The target is a bacterial molybdenum-pterin-binding protein.

Target sequence: MIEAKISFINSHEGINLIEFTNEIQKFYMLSLELDENIKIHQKVNLSFKSTECLIHKERLNTSFINEFYVKIEAIFQGKIITIVRVKNEFCIFEAQISTKAFNNLNLTTNECIYVYINPSSLFIKEYLC

Starting nanobody, numbered sequentially along the chain: QVQLVETGGGLVQPGGSLRLSCAASGFTFDVYAMGWARQVPGKGLEWVSYIGTLGKLRYQDSVKGRFTISRDNAKSTVYLQMNSLKPEDTAVYYCATLQYGYPGEVLFVSWGQGTQVTVSS

Predicted starting complex, target first:
């Protein structure tokens, strides 16, 4: 989970792009609904599904504009699915990728990598006081 | 328009202390990361410290343990408490807003006019 504050809300015809700040970074969520608690300054915990992570060793200019620069803490390799646990100073999460993709990426423990999340995949898990 | 006004600089002896203040206006203060940079004579601009929107603190190695950054969101003000000052801390200090740049790097986006700090016997 990633703690953040709502910093901007851009809405047009029922489509909402919500901006969050986490320390020095910004993150973005696309939503077709606006909860009454979605207001500038509101603190939240953000989350996403482990299967919706785009992983790359180098920085990308991509439509998945939520960027996480993270260190690989652990790798749990299965026959078909590999789980990569990553962390930085602000977050810890798991990315679930095919073992074929894992082998192609040649990932190793303690390596720093980029993880990208689509704005449509980011969601508010809970509102904080 | 973002406005940042630094105060609290001056002349101080080695080992002394100063507290810098930066009054901010023209933006929603509590959703911006803030920091301090300094221009050392004969050198380029270097970052000193920053404080994130959730209170995460960072310090340049040369000031760690001697300087303390803080912010008061109700007053739209960021502070730099500088203790155990050394002649090498002599510089113009700038308050700035920050953004994520490249990993391990911050971008200074807006800054004030600066305040002179001189550490000399």
């Amino acid at each position: 989970m990633i703690e953040a504050k709502i910093s901007f809300i851009n809405s047009h015809e029922g489509i909402n792009l919500i901006e969050f700040t986490n320390e020095i970074q910004k993150f973005y969520m696309l939503s077709l609904e606006l909860d009454e608690n979605i207001k500038i300054h509101q603190k939240v915990n953000l989350s996403f599904k482990s299967t919706e992570c785009l992983i790359h060793k180098e920085r990308l200019n991509t439509s998945f504009i939520n960027e996480f620069y993270v260190k690989i803490e652990a790798i749990f390799q299965g026959k078909i699915i590999t789980i990569v646990r990553v962390k930085n100073e602000f977050c810890i999460f798991e990315a679930q990728i095919s073992t074929k993709a894992f082998n192609n990426l040649n990932l190793t423990t303690n390596e720093c990598i980029y993880v990208y999340i689509n704005p449509s995949s980011l969601f508010i898990k809970e509102y904080l006081c | 328009q973002v406005q940042l006004v630094e105060t609290g600089g001056g002349l101080v002896q080695p080992g002394g202390s100063l507290r810098l203040s930066c009054a901010a206006s023209g933006f929603t203060f509590d959703v911006y990361a803030m920091g301090w940079a300094r221009q050392v004579p004969g050198k380029g601009l270097e970052w000193v410290s920053y404080i994130g929107t959730l209170g995460k603190l960072r310090y340049q190695d040369s000031v760690k343990g001697r300087f303390t950054i803080s912010r008061d969101n109700a007053k739209s003000t960021v502070y730099l408490q500088m203790n155990s000052l050394k002649p090498e801390d002599t510089a113009v200090y700038y308050c700035a807003t920050l953004q994520y740049g490249y990993p391990g790097e911050v971008l200074f986006v807006s800054w004030g006019q600066g305040t002179q700090v001189t550490v000399s016997s």

All structures and outcomes here are computed predictions, untested by experiment.

## Mutant 1: T53V

Q: The nanobody's T53, in CDR2, hydrogen-bonds with target K5, T21 and E23 through its backbone and side chain. What happens when T53V swaps its hydroxyl for a methyl?

A: Computed binding goes down sharply, so the starting design remains the reference. No reliable pose emerges to show whether the missing hydroxyl is the cause.

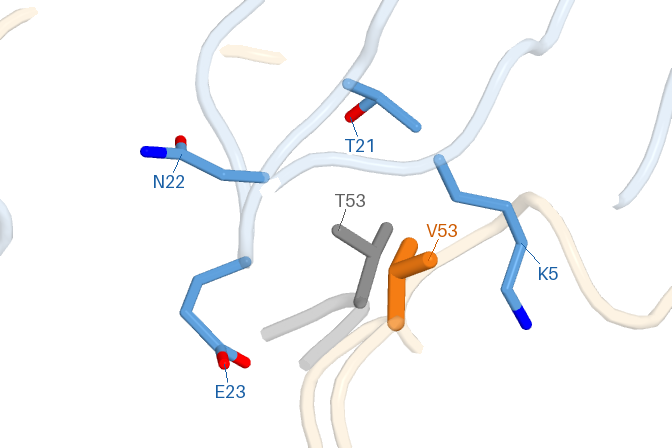
T53V near target K5, T21 and E23, with the old side chain gray, the new one orange and target residues blue. Throughout, dashed lines are the polar contacts of just the one model drawn; the discussion ignores those that don't recur across predictions.

## Mutant 2: V106L

Q: V106 in CDR3 only grazes target I24. Does the extra carbon of V106L matter?

A: Predicted binding is essentially unchanged, and valine stays. Leucine makes the same glancing contact.

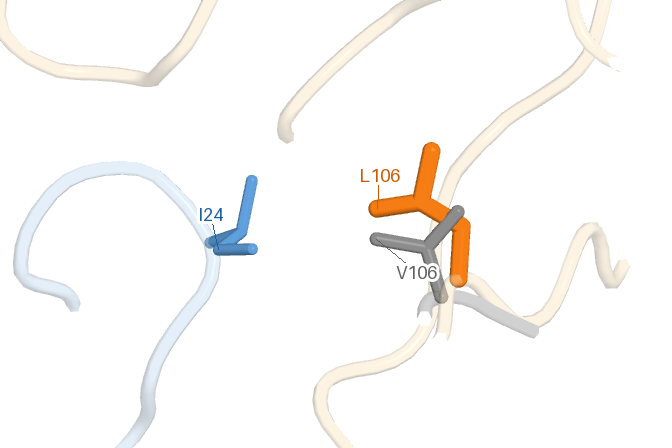
V106L beside target I24.

## Mutant 3: Y100P/Y102P

Q: In CDR3, Y100 rests against target I24 and Q25 and hydrogen-bonds to E67 and the I24 backbone. Its neighbor Y102 leans on target R59. How does Y100P/Y102P fare?

A: It brings a predicted gain and becomes the reference. P100 loses those hydrogen bonds but contacts target I24, Q25 and K26, while P102 hardly reaches R59. Elsewhere on the nanobody, V106 settles against target I24, G101 loses its bond to R59, and K56 leaves F90. The prolines may stiffen the loop in a useful shape, though neither can be credited alone.

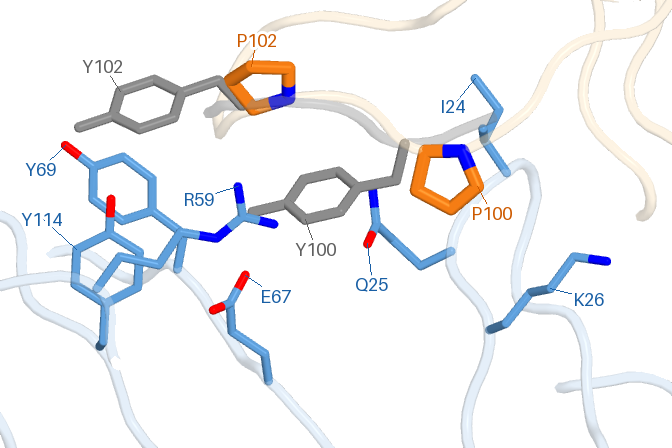
Y100P/Y102P with target I24, Q25, K26 and R59.

## Mutant 4: T53R/G55R

Q: The nanobody's T53 sits against target T21 and E23, and its G55 backbone bonds to E23. What do the two positive charges of T53R/G55R do?

A: The predicted loss is large, with no dependable pose. Arginine could complement the target's glutamate, but the added bulk probably outweighs any attraction.

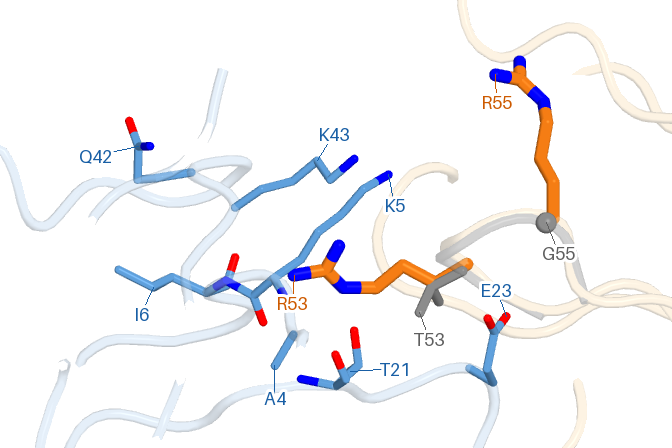
T53R/G55R overlaid on the reference pose, near target K5, T21 and E23.

## Mutant 5: L54E/G55A

Q: L54 in CDR2 contacts target E3, K5, N22 and E23, and both it and G55 make backbone hydrogen bonds to E23. What follows from L54E/G55A?

A: Predicted binding is greatly reduced, and the nanobody docks differently. Its E54 touches target T21, close to the like-charged E19, while its A55 has no consistent partner. The original acidic patch may repel glutamate, but the two mutations are not separated here.

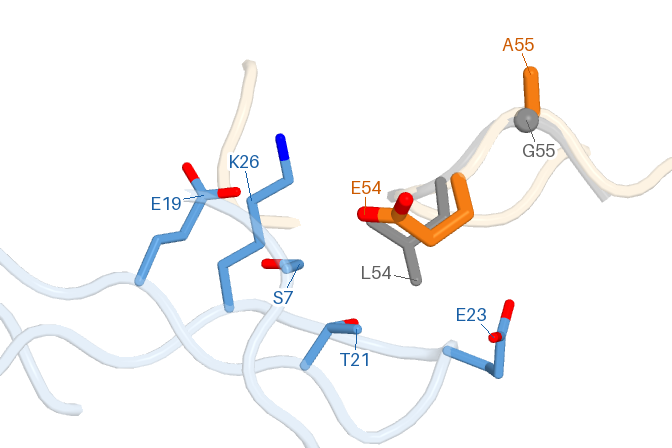
L54E/G55A near target E19, T21 and E23, with the reference overlaid on the mutant's pose.

## Mutant 6: V31E

Q: V31 in CDR1 lies against target S7. How does the site respond to V31E?

A: The mutation is computed to be strongly unfavorable, and the pose becomes uncertain. A longer, charged side chain may be costly to bury where valine sat.

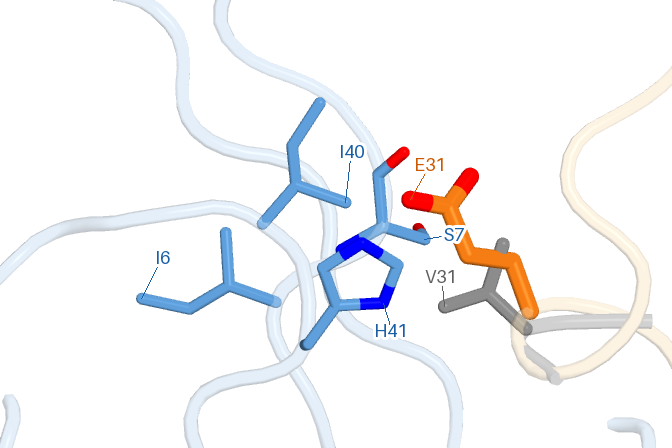
V31E overlaid on the reference pose, near target S7, I40 and H41.

## Mutant 7: L54I

Q: The nanobody's L54 spans target E3, K5, N22 and E23. Does moving its branch point with L54I make a difference?

A: Computed binding goes down. Isoleucine keeps target E3 and E23, including the backbone bond, but trades K5 and N22 for A4. Branching next to the backbone may suit this position less well.

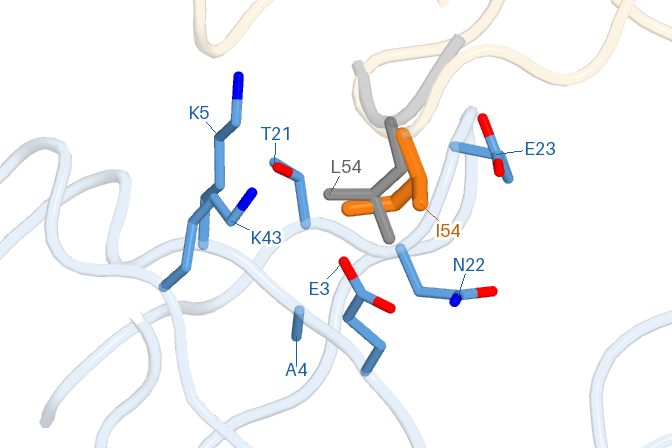
L54I among target E3, A4, K5, N22 and E23.

## Mutant 8: T53M/L54I

Q: T53 and L54 in CDR2 both touch and hydrogen-bond to target E23. What about changing them together with T53M/L54I?

A: A large predicted loss follows, without a trustworthy pose. L54I was already unfavorable alone, and the long methionine probably adds crowding.

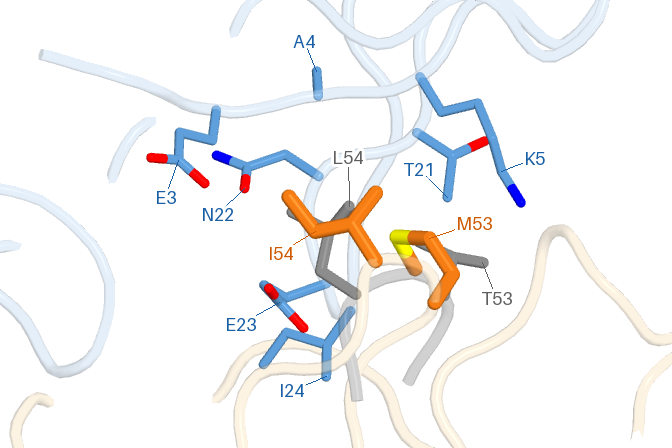
T53M/L54I with target E3, K5, T21 and E23.

## Mutant 9: K56N

Q: K56 in CDR2 lies along target E23 and bonds to it through the backbone. What is the effect of K56N?

A: Predicted binding is reduced. Asparagine keeps both interactions and adds a hydrogen bond to target E89, so the contacts alone don't explain this. Removing a positive charge near two glutamates may be the cost.

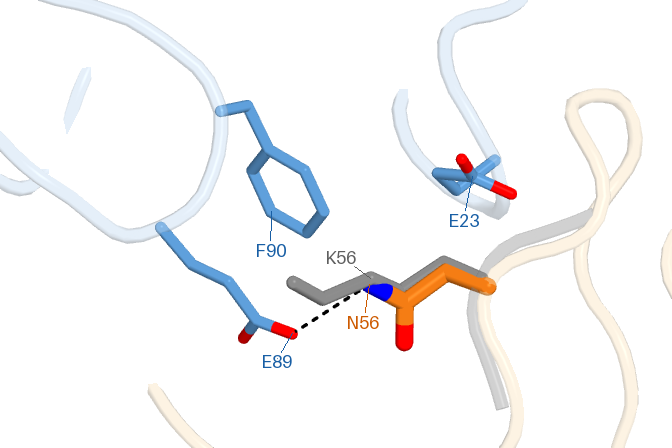
K56N near target E23, E89 and F90.

## Mutant 10: A33G

Q: A33 in CDR1 touches target I24. What happens when A33G removes its methyl group?

A: Computed binding drops steeply. The nanobody adopts another pose, with its G33 bonding backbone to backbone with target I24. The methyl likely helps seat that hydrophobic residue in the original arrangement.

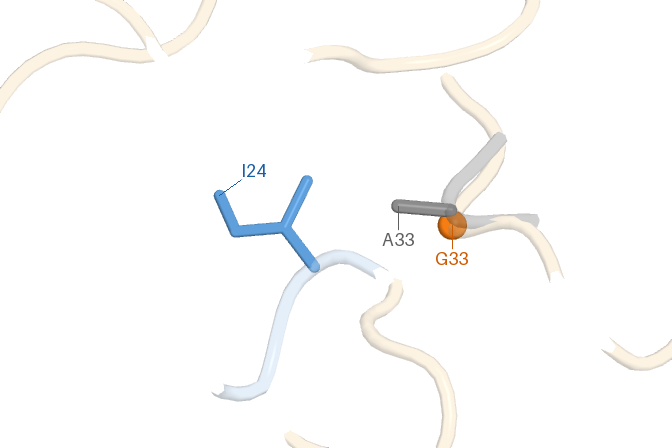
A33G and target I24, with the reference overlaid on the mutant's pose.

## Mutant 11: G52Y

Q: G52 in CDR2 makes only faint contact with target E23. How does adding a ring with G52Y play out?

A: It gives a large predicted loss and no convincing placement. There may be too little room for tyrosine beside the loop's backbone bonds.

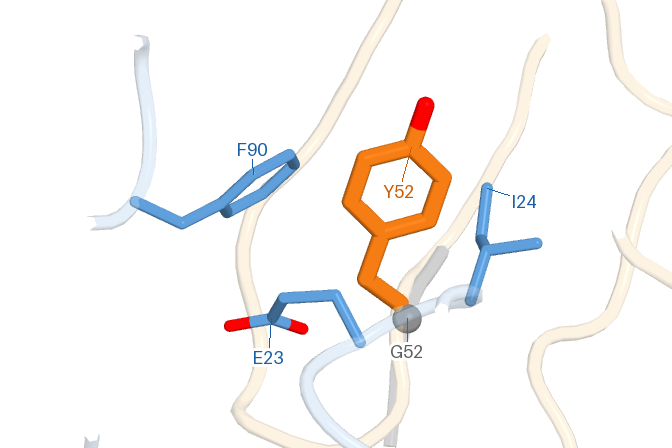
G52Y overlaid on the reference pose, near target E23, I24 and F90.

## Mutant 12: T53Q

Q: The nanobody's T53 hydrogen-bonds to target T21 through its side chain. How does T53Q, still polar but longer, compare?

A: Predicted binding is much reduced, and no pose is well supported. Glutamine can also form hydrogen bonds, so its length is a plausible problem.

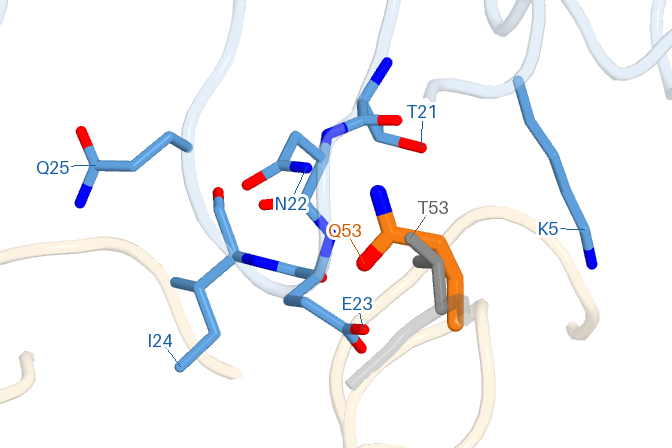
T53Q overlaid on the reference pose, near target K5, T21 and E23.

## Mutant 13: G52P

Q: The nanobody's flexible G52 just brushes target E23. What does constraining it with G52P do?

A: This is computed to be highly unfavorable. The pose changes, although proline still skims target E23. Its ring may prevent a backbone shape that CDR2 needs.

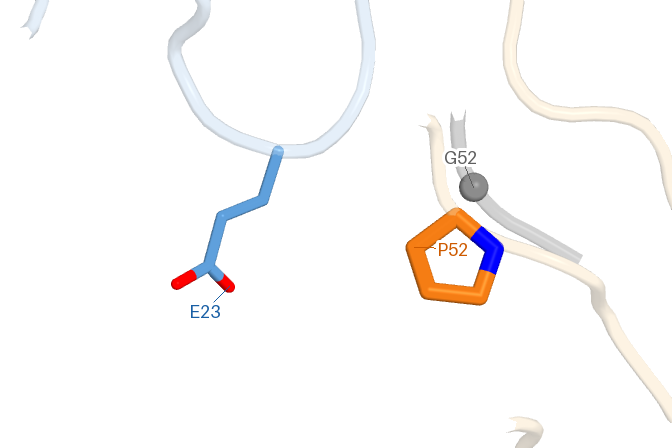
G52P and target E23, with the reference overlaid on the mutant's pose.

## Mutant 14: G55N

Q: G55 in CDR2 bonds to target E23 through its backbone. What changes with G55N?

A: Computed binding stays about level, and the reference keeps glycine. The bond survives, and nanobody K56 regains contact with target F90. Asparagine often adopts glycine-like backbone angles, which could explain the tolerance.

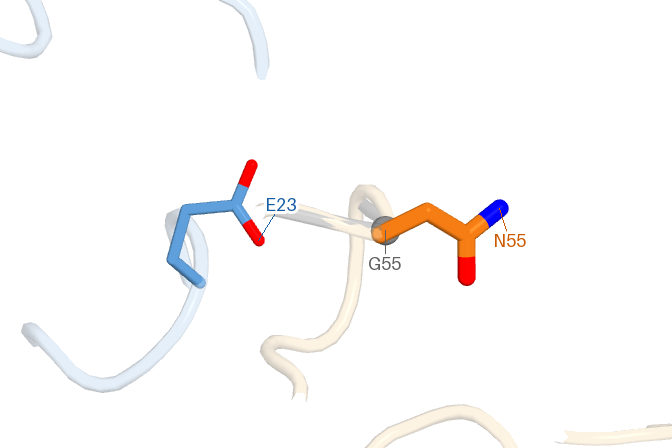
G55N beside target E23.

## Mutant 15: L54V

Q: L54 in CDR2 reaches target E3, K5, N22 and E23. What comes of shortening it with L54V?

A: The result is a large predicted loss with an unresolved pose. Valine branches early like isoleucine and has less reach, which may compound the poor fit.

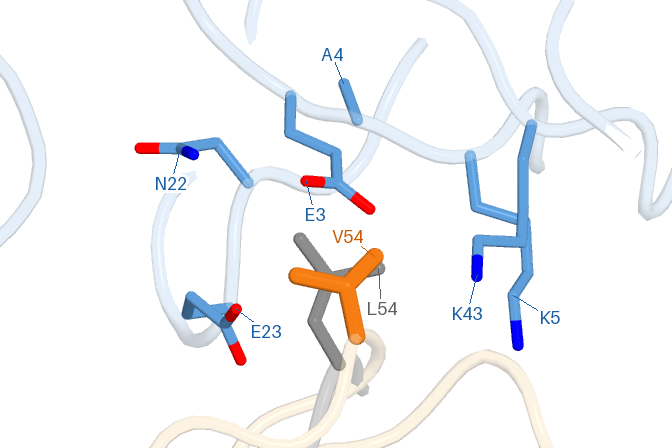
L54V with target E3, K5, N22 and E23.

## Mutant 16: L54K

Q: The nanobody's L54 touches both acidic E3 and E23 and basic K5 on the target. How does L54K fare among them?

A: Computed binding falls sharply, leaving no credible pose. Leucine probably covers the nonpolar stems of these charged residues, whereas lysine may be repelled by target K5 and nearby K43.

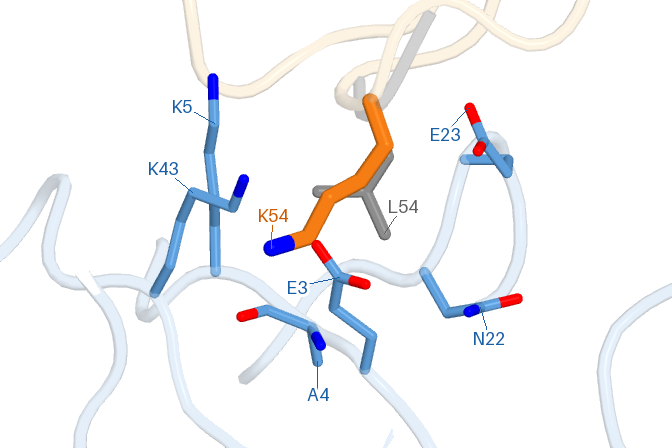
L54K overlaid on the reference pose, near target E3, K5, E23 and K43.

## Mutant 17: T53V

Q: The nanobody's T53 still hydrogen-bonds with target K5, T21 and E23. What does T53V do in the current reference, which carries Y100P/Y102P?

A: Predicted binding is improved, and this mutant becomes the reference. V53 gives up the bond to target T21 but nestles against K5, T21 and E23 and keeps its backbone bonds to E23. Nanobody K56 also gains a salt bridge to target E89.

The same mutation caused a large predicted loss in mutant 1, which lacked only the prolines. Perhaps they steady the pose enough for valine's packing to replace threonine's hydroxyl.

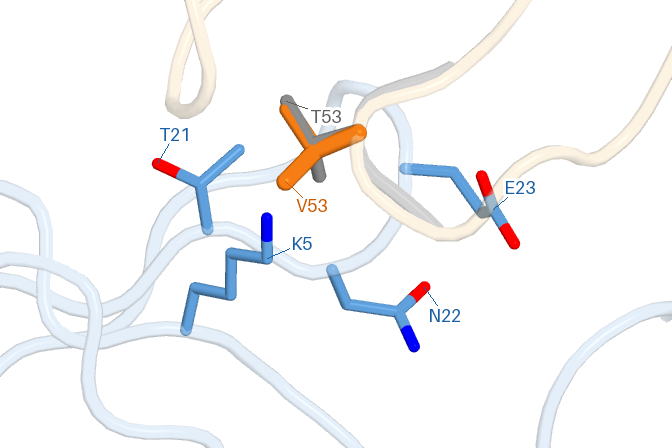
T53V with target K5, T21, N22 and E23.

## Mutant 18: G55V

Q: The nanobody's G55 backbone bonds to target E23. What happens when G55V adds a branched side chain?

A: Predicted binding is strongly reduced. The bond remains, but the pose shifts and nanobody D30 loses its backbone bond to target K5. Valine probably resists a turn that glycine and asparagine can both make.

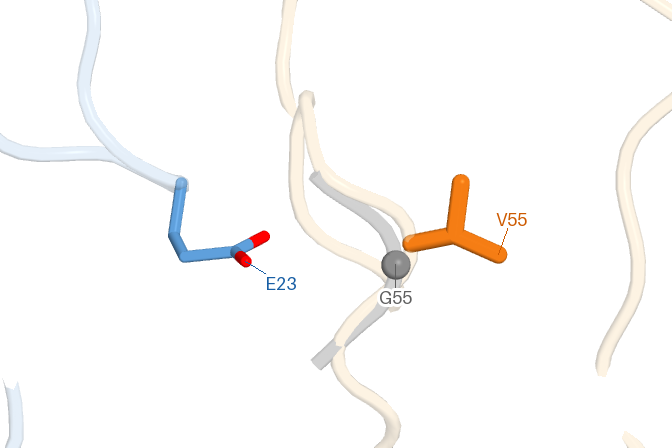
G55V beside target E23.

## The resulting design

The best design is mutant 17, carrying T53V/Y100P/Y102P. Its predicted binding is improved over the start, and its interface is modelled with moderate confidence.

Final sequence: QVQLVETGGGLVQPGGSLRLSCAASGFTFDVYAMGWARQVPGKGLEWVSYIGVLGKLRYQDSVKGRFTISRDNAKSTVYLQMNSLKPEDTAVYYCATLQPGPPGEVLFVSWGQGTQVTVSS

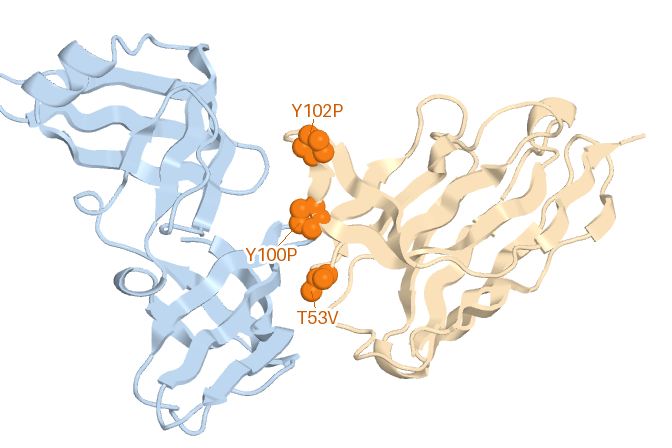
The final complex, with the target pale blue, the nanobody pale orange and the T53V/Y100P/Y102P side chains as orange spheres.

## What this target wants

The predictions favor a CDR2 whose backbone, from positions 53 to 56, hydrogen-bonds to target E23. That loop does best with glycine at 52, a compact residue at 53, leucine at 54, and glycine or asparagine at 55. Valine beats threonine at 53 only with the CDR3 prolines present. The nanobody's positive K56 and R58 pair with target E89.

Target I24 draws a hydrophobic cluster of nanobody A33, Y50, P100 and V106, with the proline pair at 100 and 102 favored over tyrosines. Around this core, the nanobody's acidic D30 engages target K5 and H41, its small nonpolar V31 meets S7, and its P103 rests on Y69 and Y114.

On the nanobody, the predictions argue against glutamate at 31, glycine at 33, bulk or rigidity at 52, long side chains at 53, charge or early branching at 54, valine at 55, and losing the lysine at 56.